Q: What surface of the target does the binder cover?

A: A patch of helices and adjoining loops, mixing hydrophobic and polar side chains, on the PIN domain nuclease of an Acidobacteriota toxin-antitoxin system. Structures and binding outcomes here are all computed, with no experiments behind them.

Q: The binder is a nanobody, and both chains are numbered sequentially.

Target: MTAYLLDTHYWIWLQLGDASQLKSDARDELLAIQRKRTLFLSAISILEIARLSSDGLLDLSMSVDQFVEVAIRSGGLQLLPLTTRILIESTRLPGTIHCDPADRLLVATTREHGLTLVTRDKALNKYAEQGHLNAYKL

Starting binder: EVQLVESGGGLVQPGGSLRLSCAASGYTVSSRQNGWYRQAPGKGREFVAAIFVTGLTAYADSVKGRFTISRDNSKNTVYLQMNSLRAEDTAVYYCAARESVFGRPKYWGQGTQVTVSS

Structure prediction before any mutation:
Amino acid sequence: MTAYLLDTHYWIWLQLGDASQLKSDARDELLAIQRKRTLFLSAISILEIARLSSDGLLDLSMSVDQFVEVAIRSGGLQLLPLTTRILIESTRLPGTIHCDPADRLLVATTREHGLTLVTRDKALNKYAEQGHLNAYKL
Amino acid sequence: EVQLVESGGGLVQPGGSLRLSCAASGYTVSSRQNGWYRQAPGKGREFVAAIFVTGLTAYADSVKGRFTISRDNSKNTVYLQMNSLRAEDTAVYYCAARESVFGRPKYWGQGTQVTVSS
């Protein structure tokens, strides 16, 4: 059974709903994975949402604390921490990858837990073609 | 055109209950986050409850355990069941919907008055 890690955009699109970015078929597939309890979030996505909200780029209309607690506490999405190993591995990923620190942490988390990263990011999907990451371009 | 119409407000005694309805048109309520907000006299608008695409729900601390948000996809309607009402719950209640996930909720109803008075 394949288990998935959402990138931050897919988390936002799924939880808040964005039909222009997440078509109904993709949304329904992710909801099915969530019901099987095989859909994960990285702690780095929490930082990203908090930063977007603080910068006025994302208006959740509720506190970031409430938004995150719903995603995690209600058992819909499972949170993976940024362990010492994940932090270190993010700086020394194999192959060639050109992405910001948050994306490197997502990759390291995905690799550490043997997951498949749900992402449309071109650099991350190119990296997956090298064989160092399982990605699902949904 | 997205439109939201609230109903169900009124005058109620402390400890009483009300059910607010938000009839939506121009989108499917299950495809976006829907929320309830309220504004008391002399105060800013505050978050009350949300239901997400995932079906998960969030509540302001002041209403947890007393209020329940839900939706009925066949009627394209969002509800707020309010139990154990208190004087502090007196406010105009608004339903809201987003146009974009990165923006503020763009669409708001006209509001429905809830007054809790002994």
């Amino acid at each position: 059974m394949t288990a998935y890690l959402l990138d931050t955009h897919y988390w936002i699109w799924l939880q808040l709903g964005d039909a222009s970015q997440l078509k109904s078929d993709a949304r329904d597939e992710l909801l099915a994975i969530q019901r099987k309890r095989t859909l994960f979030l990285s702690a780095i996505s929490i930082l990203e949402i908090a930063r977007l909200s603080s910068d006025g780029l994302l208006d959740l209309s509720m506190s970031v604390d409430q938004f995150v607690e719903v995603a995690i506490r209600s058992g819909g999405l499972q949170l993976l921490p940024l362990t010492t190993r994940i932090l270190i591995e993010s700086t020394r990923l194999p192959g060639t990858i050109h992405c910001d620190p948050a994306d490197r942490l997502l990759v390291a988390t995905t690799r550490e837990h043997g997951l498949t990263l749900v992402t449309r990011d071109k650099a991350l999907n190119k990296y997956a073609e090298q064989g160092h990451l399982n990605a699902y371009k949904l | 055109e997205v439109q939201l119409v609230e109903s169900g407000g009124g005058l109620v005694q402390p400890g009483g209950s009300l059910r607010l309805s938000c009839a939506a048109s121009g989108y499917t309520v299950s495809s976006r986050q829907n929320g309830w907000y309220r504004q008391a006299p002399g105060k800013g608008r505050e978050f009350v409850a949300a239901i997400f695409v995932t079906g998960l729900t969030a509540y302001a601390d002041s209403v947890k355990g007393r209020f329940t948000i839900s939706r009925d996809n066949s009627k394209n309607t969002v509800y707020l069941q309010m139990n154990s009402l208190r004087a502090e719950d007196t406010a105009v209640y608004y339903c809201a919907a987003r146009e974009s996930v990165f923006g503020r909720p763009k669409y708001w109803g006209q509001g429905t008055q809830v007054t809790v008075s002994s």

Each variant modifies the template, the best design so far. What about V to P at position 53 with L to I at 56?

A: In CDR2, V53 hydrogen-bonds backbone to backbone with target Q15 and touches R27; L56 meets target V70 and S74. The pair is predicted to weaken binding greatly. No reliable arrangement emerges, possibly because proline lacks a backbone NH.

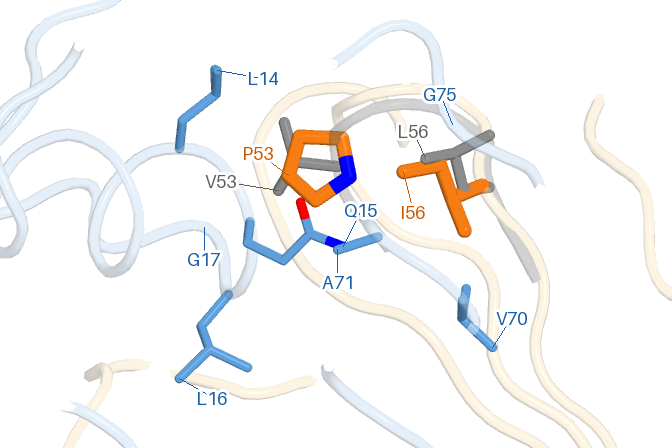
V to P at 53 and L to I at 56 near target Q15 and V70, with old side chains gray, new ones orange and target residues blue. Each close-up shows one of several predicted models, with close polar atoms joined by dashes; the description keeps to bonds found in a majority of the models.

Q: Q to R at position 33 with T to E at 54?

A: Q33, in CDR1, touches target L16 and bonds to its backbone; T54 meets target L14, L31 and Q34. Binding is predicted to weaken sharply. The docking is uncertain, but charges may suit these leucine-rich surroundings poorly.

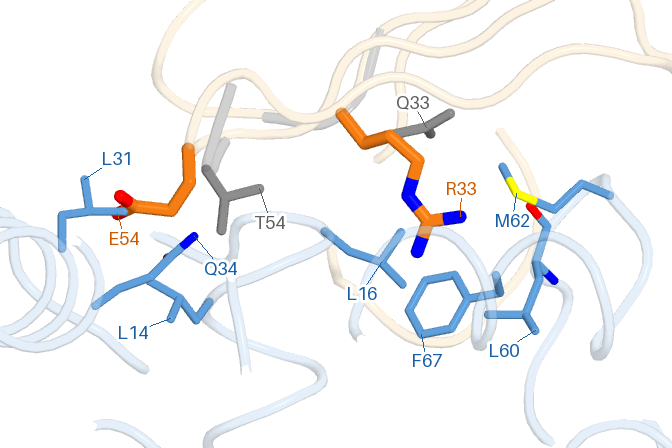
Q to R at 33 and T to E at 54, overlaid on the earlier pose, near target L14, L16 and L31.

Q: R to P at position 104?

A: R104, in CDR3, only grazes target D59. The substitution is predicted to strengthen binding and enters the template. P104 rests against D59, and binder T57 gains a backbone hydrogen bond to target R73. Proline may steady the loop.

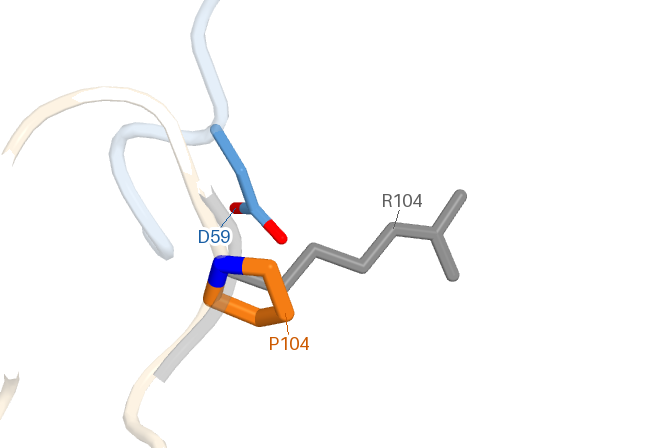
R to P at 104 beside target D59.

Q: Q to M at position 33?

A: Q33 has its backbone bond and contact with target L16. Predicted binding strengthens, so M33 is kept. Both interactions persist, and binder F102 reaches target I12. Methionine is plausibly a better hydrophobic partner for leucine.

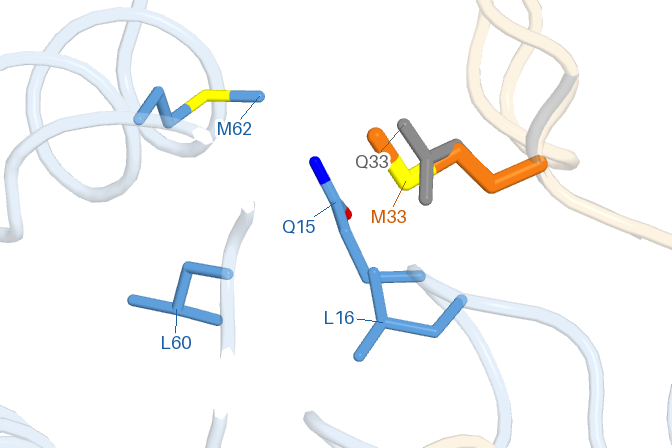
Q to M at 33 near target L16, L60 and M62.

Q: F to A at position 52 with T to F at 54?

A: F52 nestles among target Q15, L16, M62, F67 and V70; T54 meets L14, L31 and Q34. This is predicted to weaken binding greatly. A52 retains only L16, and the binder shifts. F54 finds target G75 and L77, which apparently cannot compensate.

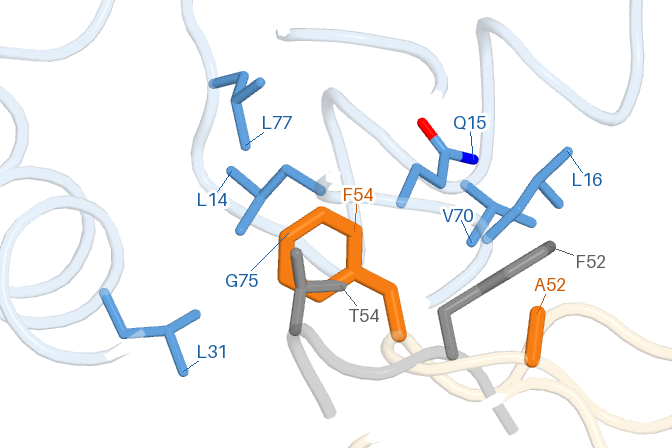
F to A at 52 and T to F at 54 near target L16, L31 and L77.

Q: F to V at position 52 with A to I at 58?

A: F52 fills that same hollow, and A58 touches target M62. Much weaker binding is predicted, with no dependable placement. Valine may underfill the hollow, or isoleucine may crowd M62.

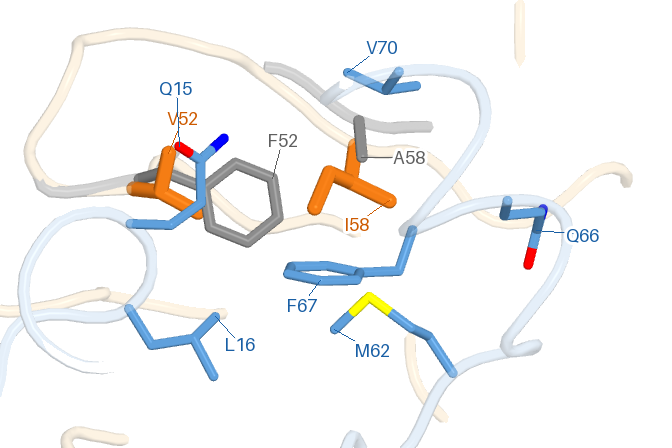
F to V at 52 and A to I at 58 near target M62, F67 and V70.

Q: F to Y at position 102 with G to E at 103?

A: F102 touches target I12 and L58 and bonds to the D59 backbone; G103 skims D59. Together the substitutions are predicted to strengthen binding, and both are kept. Y102 adds a hydrogen bond to target W13, and binder R98 gains a salt bridge with D59. E103 makes little contact, so the hydroxyl is a plausible but unisolated cause.

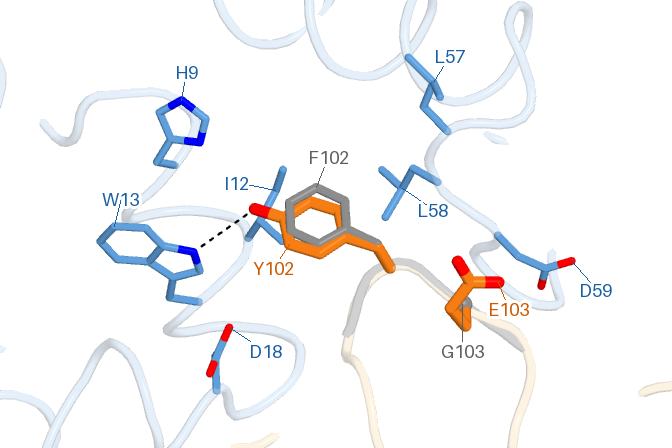
F to Y at 102 and G to E at 103 near target W13, L58 and D59.

Q: V to P at position 53 alone?

A: V53 bonds to the target's Q15 backbone and touches Q15, R27 and L31. Proline is predicted to weaken binding. It trades all of these for contact with L16, probably because its ring cannot donate the hydrogen bond.

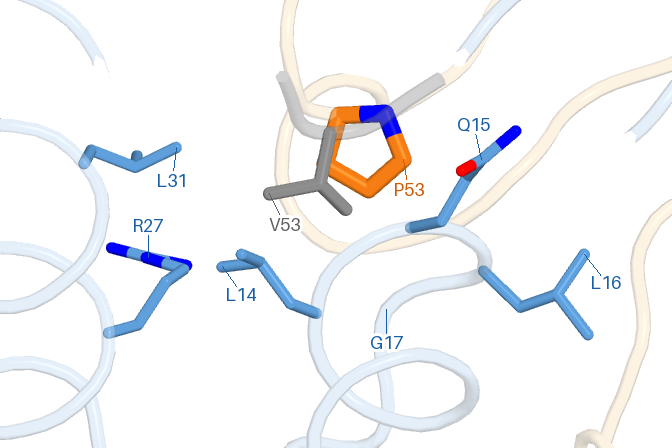
V to P at 53 near target Q15, L16 and R27.

Q: V to P at position 53 with L to I at 56, on this template?

A: V53 has those same partners, and L56 touches target V70. Predicted binding weakens greatly. I56 adds target S74 and G75, but the Q15 bond disappears and binder F52 loses target F67. Since proline alone costs less, isoleucine's branching may further distort the loop.

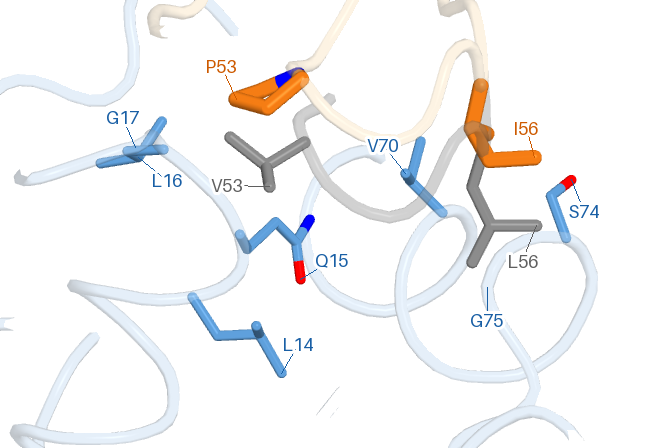
V to P at 53 and L to I at 56 near target Q15, V70 and S74.

Q: M to G at position 33 with Y to F at 102?

A: M33 holds target L16; Y102 touches target I12 and L58 and bonds to W13 and D59. The variant is predicted to weaken binding severely. G33 scarcely reaches L16, F102 loses both bonds, and binder V53 loses its Q15 bond. Earlier templates tolerate F102, which casts suspicion on glycine.

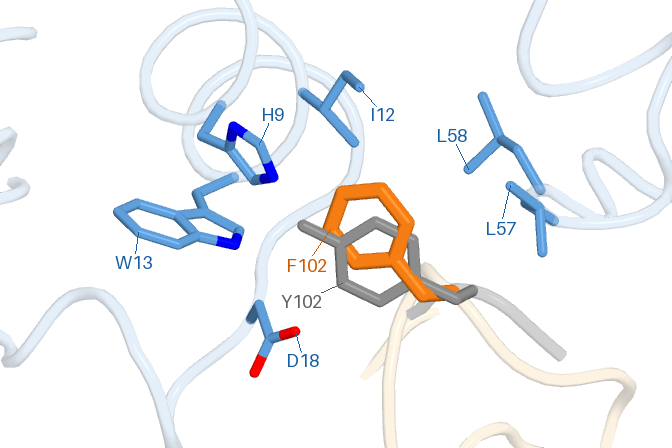
Y to F at 102 near target I12, W13 and L58.

Q: R to Q at position 98 with Y to M at 102?

A: R98 forms a salt bridge with target D59 and hydrogen bonds to its backbone and S61; Y102 spans I12, W13, L58 and D59. Binding is predicted to weaken greatly. Q98 touches only target L16, and M102 only L57. Losing the charge and the ring likely loosens CDR3's grip.

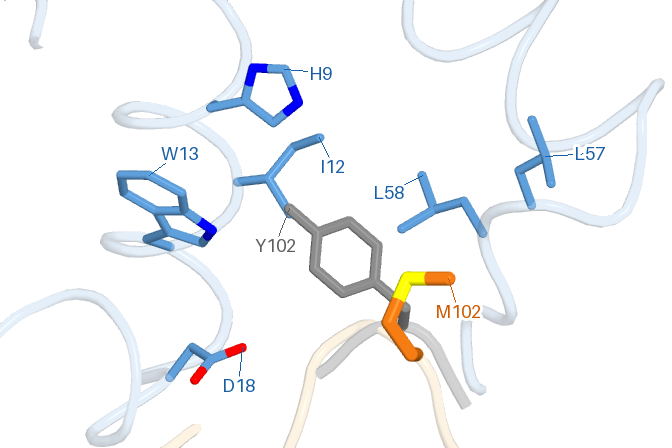
Y to M at 102 near target W13, L57 and L58.

Q: V to Q at position 53 with T to N at 54?

A: V53 meets target Q15, R27 and L31; T54 meets L14, L31 and Q34. The pair is predicted to strengthen binding and joins the template. Q53 preserves the Q15 bond and adds one to the target's L14 backbone, while N54 hydrogen-bonds to Q34. Neutral amides seem to suit this edge, though neither is tested alone.

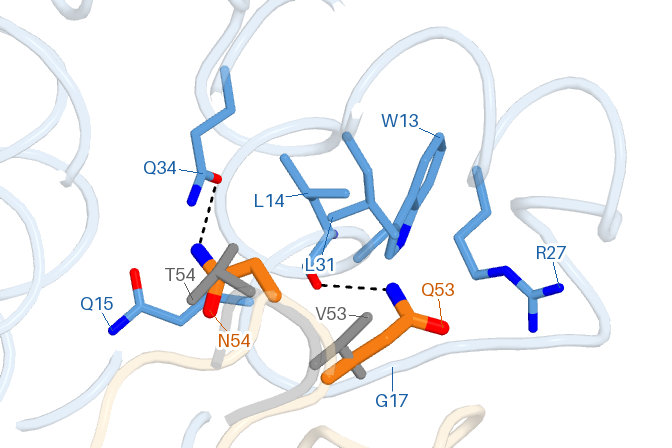
V to Q at 53 and T to N at 54 near target L14, Q15 and Q34.

Q: S to A at position 31?

A: Binder S31 brushes target G17, D18 and R27. Predicted binding is essentially unchanged, and the template stays. Alanine is equally peripheral, suggesting the hydroxyl contributes little.

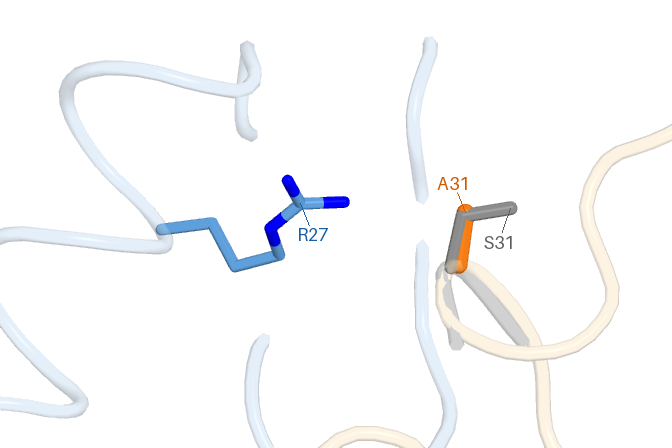
S to A at 31 beside target R27.

Q: A to P at position 50 with F to M at 52?

A: A50 grazes target M62, while F52 occupies its hollow. A large weakening of binding is predicted. P50 touches M62, but M52 lacks the contacts with target L16 and F67. Methionine may replace the ring poorly, or proline may strain the strand.

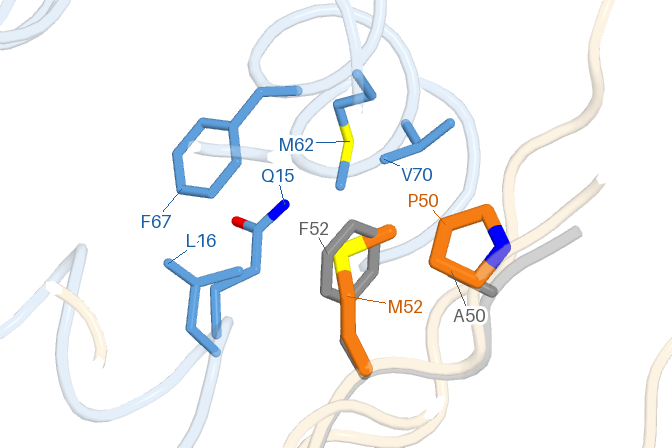
A to P at 50 and F to M at 52 near target L16, M62 and F67.

Q: R to L at position 32?

A: R32 only skims target L16 and G17. Leucine is predicted to weaken binding greatly. It makes no lasting contact, and binder Q53 loses its bonds to the target's L14 and Q15 backbone. R32's own contacts do not explain this; it may support the neighbouring loops.

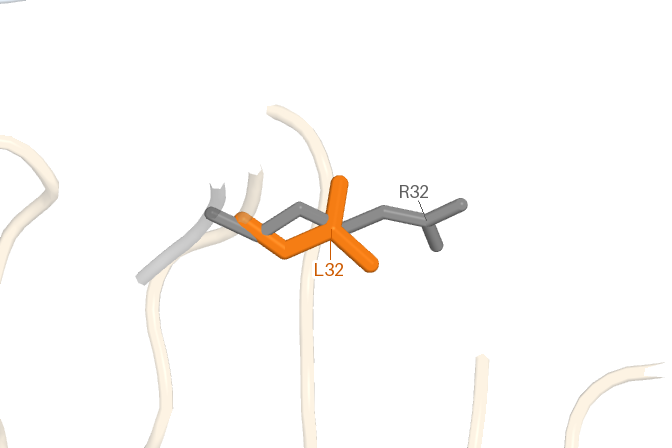
R to L at 32, with the old binder overlaid on the new pose and no target residue near enough to draw.

Q: Which design is best overall?

A: The template carrying M33, Q53, N54, Y102, E103 and P104. It has a confidently modelled interface and is predicted to bind far more strongly than the start.

Final binder: EVQLVESGGGLVQPGGSLRLSCAASGYTVSSRMNGWYRQAPGKGREFVAAIFQNGLTAYADSVKGRFTISRDNSKNTVYLQMNSLRAEDTAVYYCAARESVYEPPKYWGQGTQVTVSS

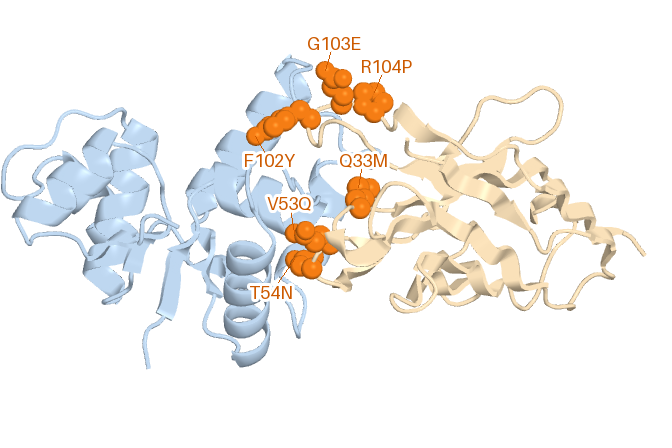
The final complex, with the target pale blue, the binder pale orange and side chains differing from the start as orange spheres.

Q: What does this target want from a binder?

A: The predictions favor phenylalanine at binder position 52, among target L16, M62, F67 and V70, with methionine at 33 against L16. Neutral amides at 53 and 54 suit the target's L14 backbone and Q34. In CDR3, they favor arginine at 98 for target D59, tyrosine at 102 for I12, W13 and L58, and proline at 104.

They argue against proline at 53 and leucine in place of R32. From paired substitutions, and so less certainly, they also discourage shrinking 52, isoleucine at 56, glycine at 33, and charges at 33 and 54.